# Designing a nanobody against UPF0102 protein H0V37_12495

The target is UPF0102 protein H0V37_12495, from the Terrabacteria group: MATARPSTDFGRHGEDLARTFLESLGYGFIARNWHCRAGEIDLIMRDGTEIVFVEVKTRHGERAGRAEDAVSRSKSRKLLAAGEWYIMKHPENHDVIWRCDLVAITVSPGRRPDIAHFVNAIVTG

The starting nanobody, numbered sequentially rather than by an antibody scheme: QLQLVESGGGLVQAGGSMRLSCAASRNIAGMVVGWHRQAPGKQRELVAKIFEDLTYYADSVKGRFTISRDNTKNTVYLQMNSLKVEDTAVYYCAARRTGSQYKYWGQGTQVTVSS

Modelled complex:
Amino acid sequence: MATARPSTDFGRHGEDLARTFLESLGYGFIARNWHCRAGEIDLIMRDGTEIVFVEVKTRHGERAGRAEDAVSRSKSRKLLAAGEWYIMKHPENHDVIWRCDLVAITVSPGRRPDIAHFVNAIVTG
Amino acid sequence: QLQLVESGGGLVQAGGSMRLSCAASRNIAGMVVGWHRQAPGKQRELVAKIFEDLTYYADSVKGRFTISRDNTKNTVYLQMNSLKVEDTAVYYCAARRTGSQYKYWGQGTQVTVSS
Repeated sequence: MATARPSTDFGRHGEDLARTFLESLGYGFIARNWHCRAGEIDLIMRDGTEIVFVEVKTRHGERAGRAEDAVSRSKSRKLLAAGEWYIMKHPENHDVIWRCDLVAITVSPGRRPDIAHFVNAIVTG
Repeated sequence: QLQLVESGGGLVQAGGSMRLSCAASRNIAGMVVGWHRQAPGKQRELVAKIFEDLTYYADSVKGRFTISRDNTKNTVYLQMNSLKVEDTAVYYCAARRTGSQYKYWGQGTQVTVSS
């Protein structure tokens, strides 16, 4: 049982928004909160024949900034490694095309959430 | 740049064993390293790959081949047991970062299994 902190509830809401957004684009849901020794994957989705590992970042609009500023090099490396772990643990997918996307959500008081989707935004350098 | 050098290939009788080595010119921790092979007239195929302590094997070699690595020597090994004539091929070591295609390739080492 996860010991949730207040930021976890905020992040879970963001993940739900991201999933709903991606499903509206035709993506299929595979899993959420997938974890391994290398790290965690917020969402695992399918875009046609590709597997998509999704990092979800949710922030308040008062801090105003580009959504891409939410993913450090260290976190990018962890997500890519976790993706490789997922593929290795599911060997039927050993040659599947996969990628890592960023979904950035900005929540502002009195406004609908702003959702930005950055396809293949998390890559090795 | 990363350079990969295979060694250990040669001629072996069917049923025999052979160990291939892939020496990297620098640290390969955090990379996916795979052994691929290409038999005459065939497409190159992945034989085995290793990432951290996870391994993958093609069905044709499961139970006979073992991939391993020694990070202190930046070296990845392919132990091949119970060799068959069908295993005859040029074996290539390749490395990639997670989420990328294989970018770094060795020159290959010939393995010939005679009946």

All structures and binding effects here are predicted by computation, not measured in experiments.

## CDR2 and CDR3 against the target helix

Design 1. With the starting nanobody as the template, what do K49Y in CDR2 and T98L in CDR3 do?

Prediction: The pair is predicted to destabilize the complex and is not kept. Y49 meets target M88 as lysine does. L98 keeps target L80 but trades A81 and E84 for T124. Although the binder's G99 backbone gains a hydrogen bond to target E84, binder V32 and F51 lose contact with that residue, and F51 also leaves target W85. Poorer packing along the helix may explain the loss.

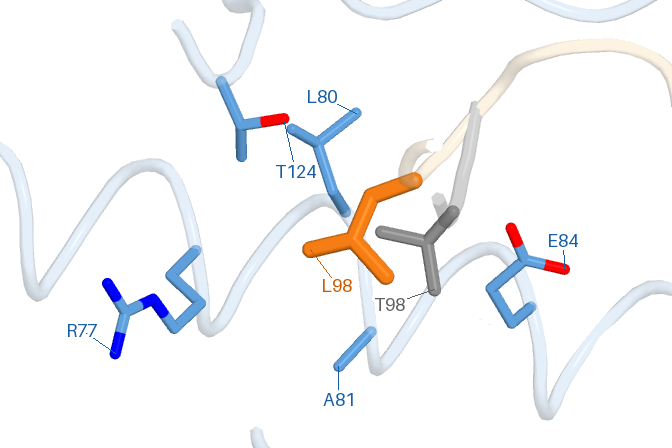
T98L near target L80, A81, E84 and T124, with the old side chain gray, the new one orange and target residues blue. These views use one predicted model apiece and draw its polar contacts as dashes; the description keeps to bonds found in a majority of the models.

Design 2. How does the template respond to F51R and E52Y in CDR2?

Prediction: It is predicted to bind far more weakly. In the template, F51 lies against target A81, E84 and W85, while E52 forms a salt bridge to target R37 and a hydrogen bond to W85. The mutant cannot be placed reliably, so its contacts are unknown.

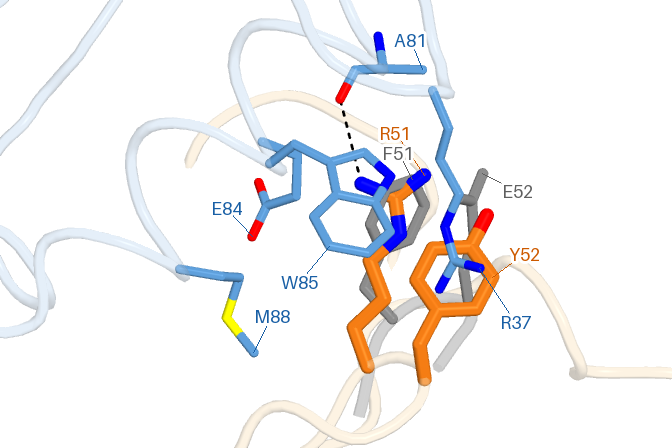
F51R and E52Y beside target R37, A81, E84 and W85.

Design 3. What follows from F51I with T98S?

Prediction: These mutations are predicted to destabilize the complex greatly. I51 meets target M88 instead of A81, E84 and W85. S98, lacking threonine's methyl group, keeps target A81 and E84 but loses L80. The smaller side chains probably cover the helix less well, though their effects cannot be separated.

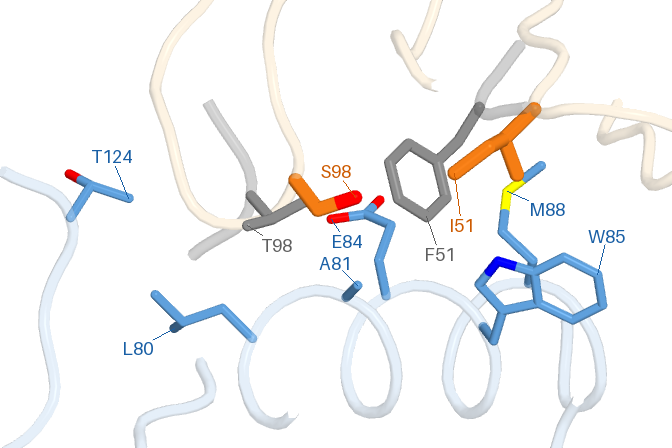
F51I and T98S with target L80, A81, E84, W85 and M88.

Design 4. What does T98P do alone?

Prediction: It is predicted to stabilize the complex, and this design becomes the template. Proline preserves threonine's packing against target L80, A81 and E84 and adds a backbone hydrogen bond to T124. The binder's G99 backbone now bonds to target E84 and binder L54 reaches target K89, although binder E52 loses its hydrogen bond to target W85. Proline's ring restricts the backbone and may hold CDR3 in a suitable shape.

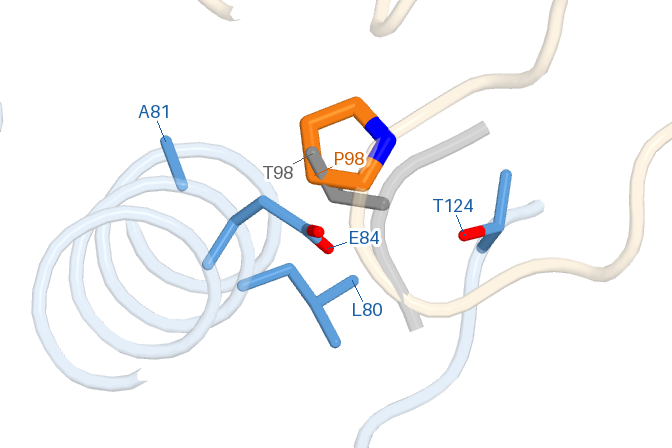
T98P among target L80, A81, E84 and T124.

## CDR2 toward the helix end, and CDR1

Design 5. How do the adjacent CDR2 mutations L54Y and T55V fare?

Prediction: Much weaker binding is predicted. Y54 touches target W85, M88 and K89 just as leucine does, and binder residue 55 still only grazes M88. Elsewhere, binder Y56 leaves target P91 and binder P98 loses its bond to target T124. The nanobody may shift, but the local contacts do not explain so large an effect.

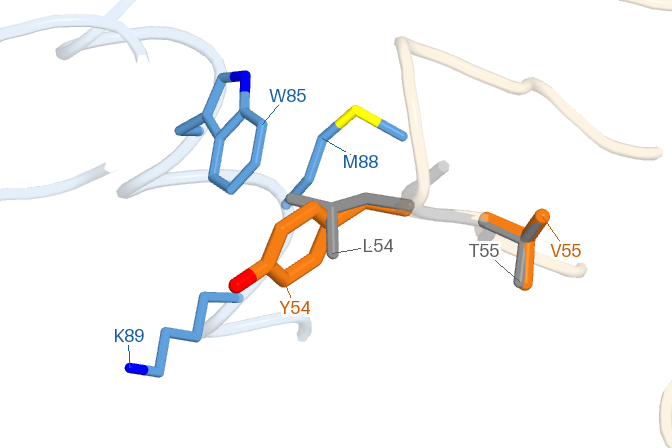
L54Y and T55V near target W85, M88 and K89.

Design 6. What happens with E52G and L54I?

Prediction: This design is predicted to bind more weakly than the template. I54 retains target W85, M88 and K89, whereas G52 hardly reaches W85, against which glutamate rests. Losing that side chain is a plausible cause, but isoleucine's different branching could also matter.

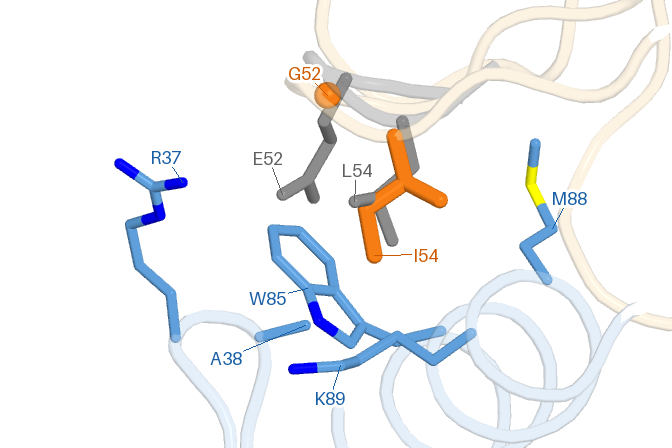
E52G and L54I with target R37, W85, M88 and K89.

Design 7. What if F51V accompanies L54Y?

Prediction: The combination is predicted to destabilize the complex severely. The template's F51 and L54 together cover target A81, E84, W85, M88 and K89. Both mutations reshape this patch, but no dependable bound arrangement emerges to show how its contacts change.

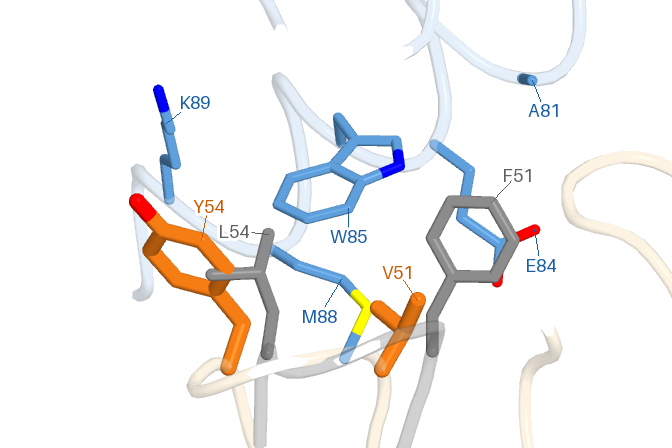
F51V and L54Y beside target A81, E84, W85, M88 and K89.

Design 8. What is the effect of Y56D in CDR2?

Prediction: The nanobody is predicted to bind more weakly. Aspartate keeps a hydrogen bond to target H94 but loses tyrosine's packing against P91 and H94. Binder P98 also loses its bond to target T124. This target loop seems to favor a ring to lean on as well as a polar partner.

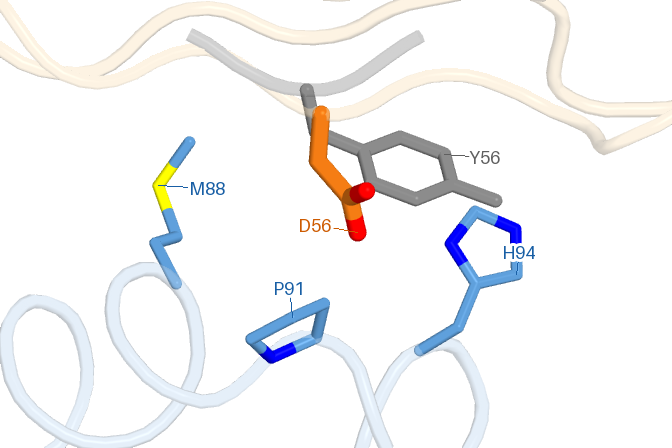
Y56D near target M88, P91 and H94.

Design 9. How does A29G in CDR1 compare with the template?

Prediction: Predicted binding is essentially unchanged, and the template keeps A29. Neither residue makes lasting contact with the target, so the missing methyl group probably matters little.

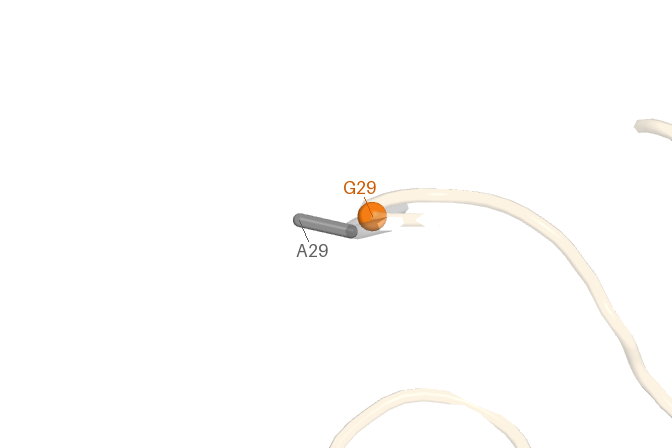
A29G, with no target residue near enough to be drawn.

## CDR3 by the target strand, CDR2 by the target's R37 loop

Design 10. What does G99S do in CDR3?

Prediction: It is predicted to destabilize the complex. Serine contacts target W98 but gives up glycine's backbone hydrogen bond to target E84. Binder S100 also loses its bond to target T124, while binder E52 regains one to target W85. The lost CDR3 bonds appear to outweigh the gains.

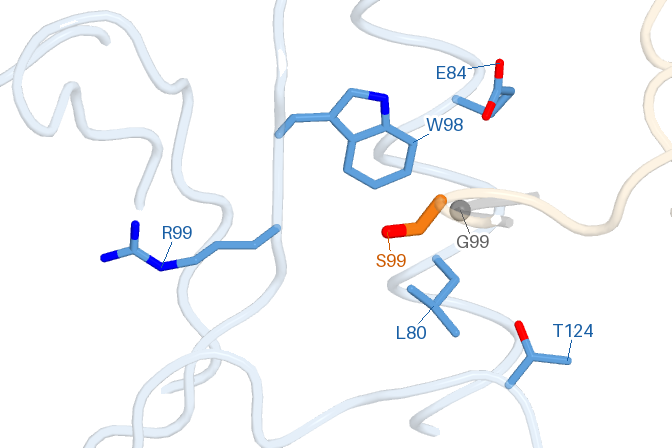
G99S among target L80, E84, W98 and T124.

Design 11. What comes of combining D53E in CDR2 with G99N?

Prediction: The design is predicted to bind about as tightly as the template, which stays in place. E53 preserves aspartate's salt bridge to target R37, and its longer chain reaches W85. N99 contacts target W98 while keeping the backbone bond to E84, and binder E52 regains its bond to target W85. These added contacts do not explain the lack of change.

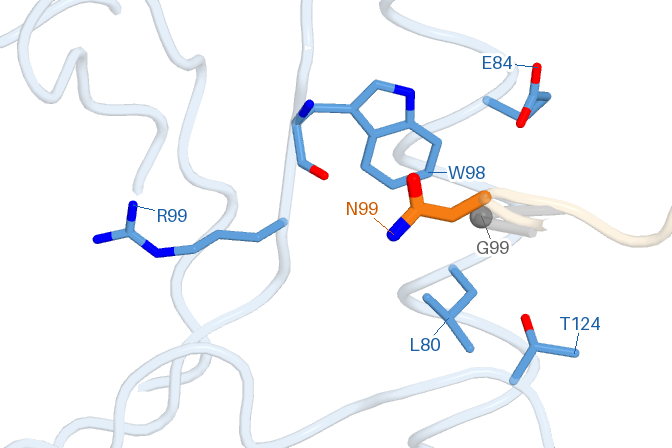
G99N near target L80, E84, W98 and T124.

Design 12. What if D53E is paired with S100G?

Prediction: Tighter binding is predicted, and both mutations enter the template. E53 again keeps target R37 and adds W85, to which binder E52 regains its hydrogen bond. G100 loses serine's bond to target T124; binder R97 and P98 also let go of T124, and binder F51 leaves target M88. Better packing at W85 or glycine's backbone freedom might compensate, but neither mutation is tested alone.

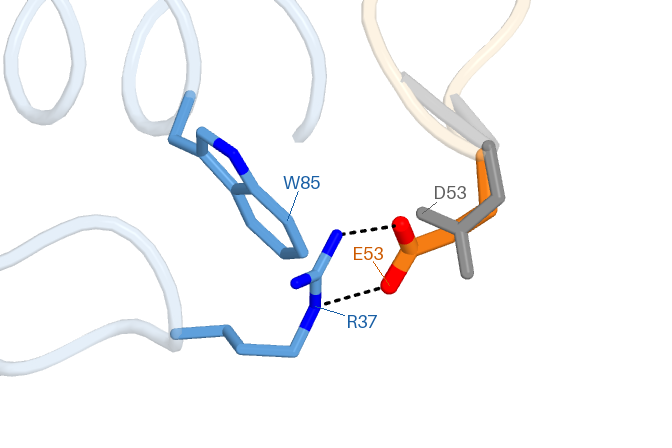
D53E beside target R37 and W85.

Design 13. How does this template respond to E52W with G99N?

Prediction: The pair is predicted to stabilize the complex, and both are carried forward. W52 exchanges glutamate's salt bridge and hydrogen bond for packing across target R37, A38 and W85, where arginine and tryptophan offer flat surfaces suited to a ring. N99 keeps the backbone bond to target E84, rests against target W98 and hydrogen-bonds to it, including its backbone. Binder F51, R97 and P98 gain contact with target M88, T124 and E84, respectively. Either mutation, or both, may supply the benefit.

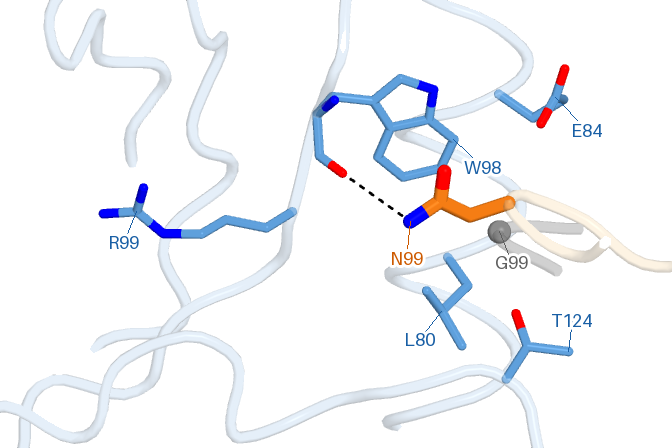
G99N with target E84, W98, R99 and T124.

Design 14. What do E53Q and L54K do together?

Prediction: The resulting nanobody is predicted to bind more weakly. Neutral Q53 stays against target W85 but loses the salt bridge to R37. K54 keeps target W85 and M88 and adds K89. The missing charge pair could be responsible, as could bringing two lysines together.

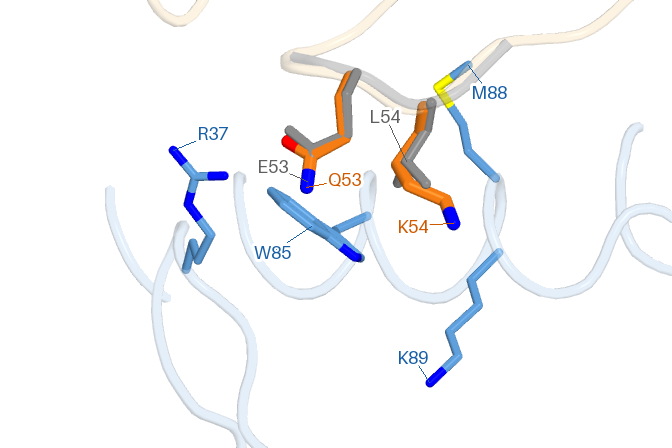
E53Q and L54K near target R37, W85, M88 and K89.

## The helix face and adjoining strand

Design 15. What does F51V do by itself?

Prediction: It is predicted to destabilize the complex strongly. Valine keeps target M88 but loses A81, E84 and W85. Binder W52 picks up target A81 and E84 while leaving R37, and binder N99 loses a hydrogen bond to target W98. The phenyl ring apparently fills a space that its neighbor cannot cover without cost.

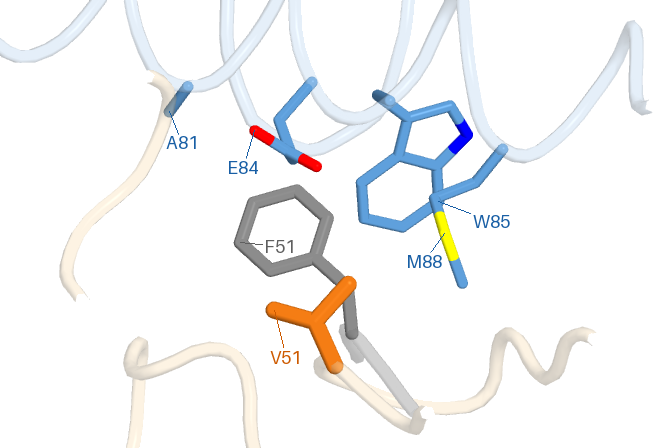
F51V beside target A81, E84, W85 and M88.

Design 16. How does N99F fare?

Prediction: This design is predicted to bind more weakly. F99 keeps the backbone bond to target E84 and nestles among target F53, L80, G83, E84, I87 and W98. However, asparagine's hydrogen bonds to W98 disappear, and binder R97 and P98 lose their contacts with target T124. Broader packing seems not to repay those losses.

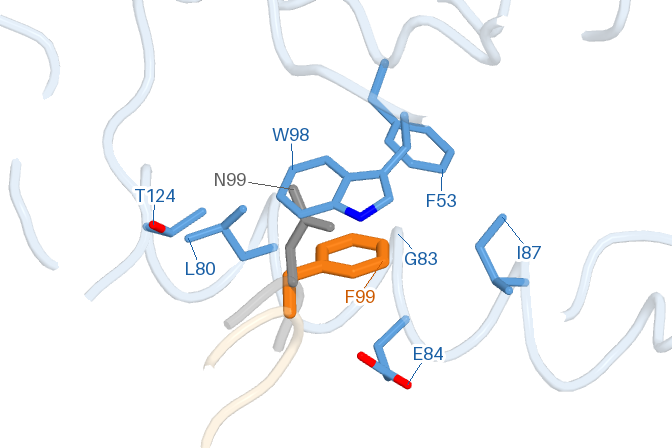
N99F among target F53, L80, G83, E84, I87 and W98.

Design 17. What results from P98K with N99Y?

Prediction: Far weaker binding is predicted, and the template stands. Its P98 lies on the target helix and its N99 bonds to target W98, but the mutant's placement is too uncertain to assign contacts. Losing proline's constraint and introducing a bulky neighbor are possible causes.

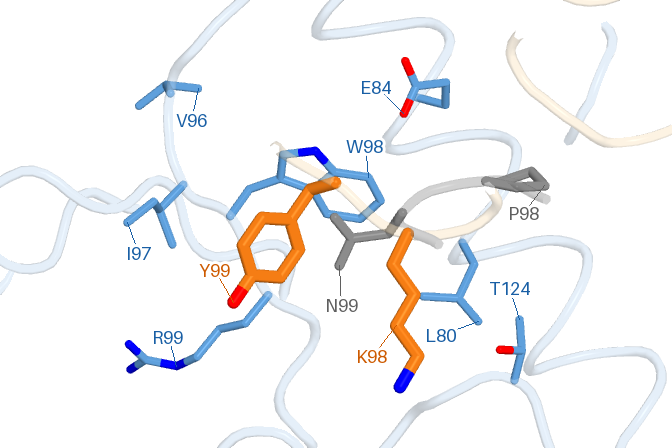
P98K and N99Y near target L80, E84, W98 and T124.

## What this target wants from a binder

The best design is design 13, carrying E52W, D53E, T98P, G99N and S100G. It is predicted to bind far more tightly than the starting nanobody, with a confidently modelled interface.

Its sequence: QLQLVESGGGLVQAGGSMRLSCAASRNIAGMVVGWHRQAPGKQRELVAKIFWELTYYADSVKGRFTISRDNTKNTVYLQMNSLKVEDTAVYYCAARRPNGQYKYWGQGTQVTVSS

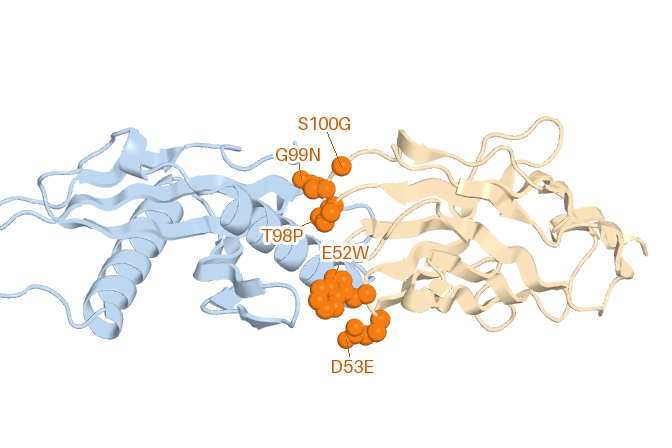
The whole final complex, with the target pale blue, the binder pale orange and side chains that differ from the start as orange spheres.

In CDR2, the predictions favor aromatic and nonpolar cover for the target helix: above all F51 against target A81, E84, W85 and M88, with L54 alongside. They also favor Y56 at target H94. Near target R37, the preferred combination is tryptophan at binder position 52 and an acidic residue at 53, though that evidence comes from paired mutations.

In CDR3, they favor proline at 98 and, again from paired mutations, a hydrogen-bonding asparagine at 99 and glycine at 100. Binder R96 forms a salt bridge to target E84, while binder V32, K49 and R97 touch target E84, M88 and T124, respectively; none is tested in isolation.

The predictions argue against shrinking binder F51, replacing Y56 with aspartate, or putting serine or phenylalanine at 99. Pairs that replace L54 also fare poorly. Added contacts alone do not ensure tighter predicted binding, so the safer course is to preserve both the helix packing and the CDR3 hydrogen bonds to target E84 and W98.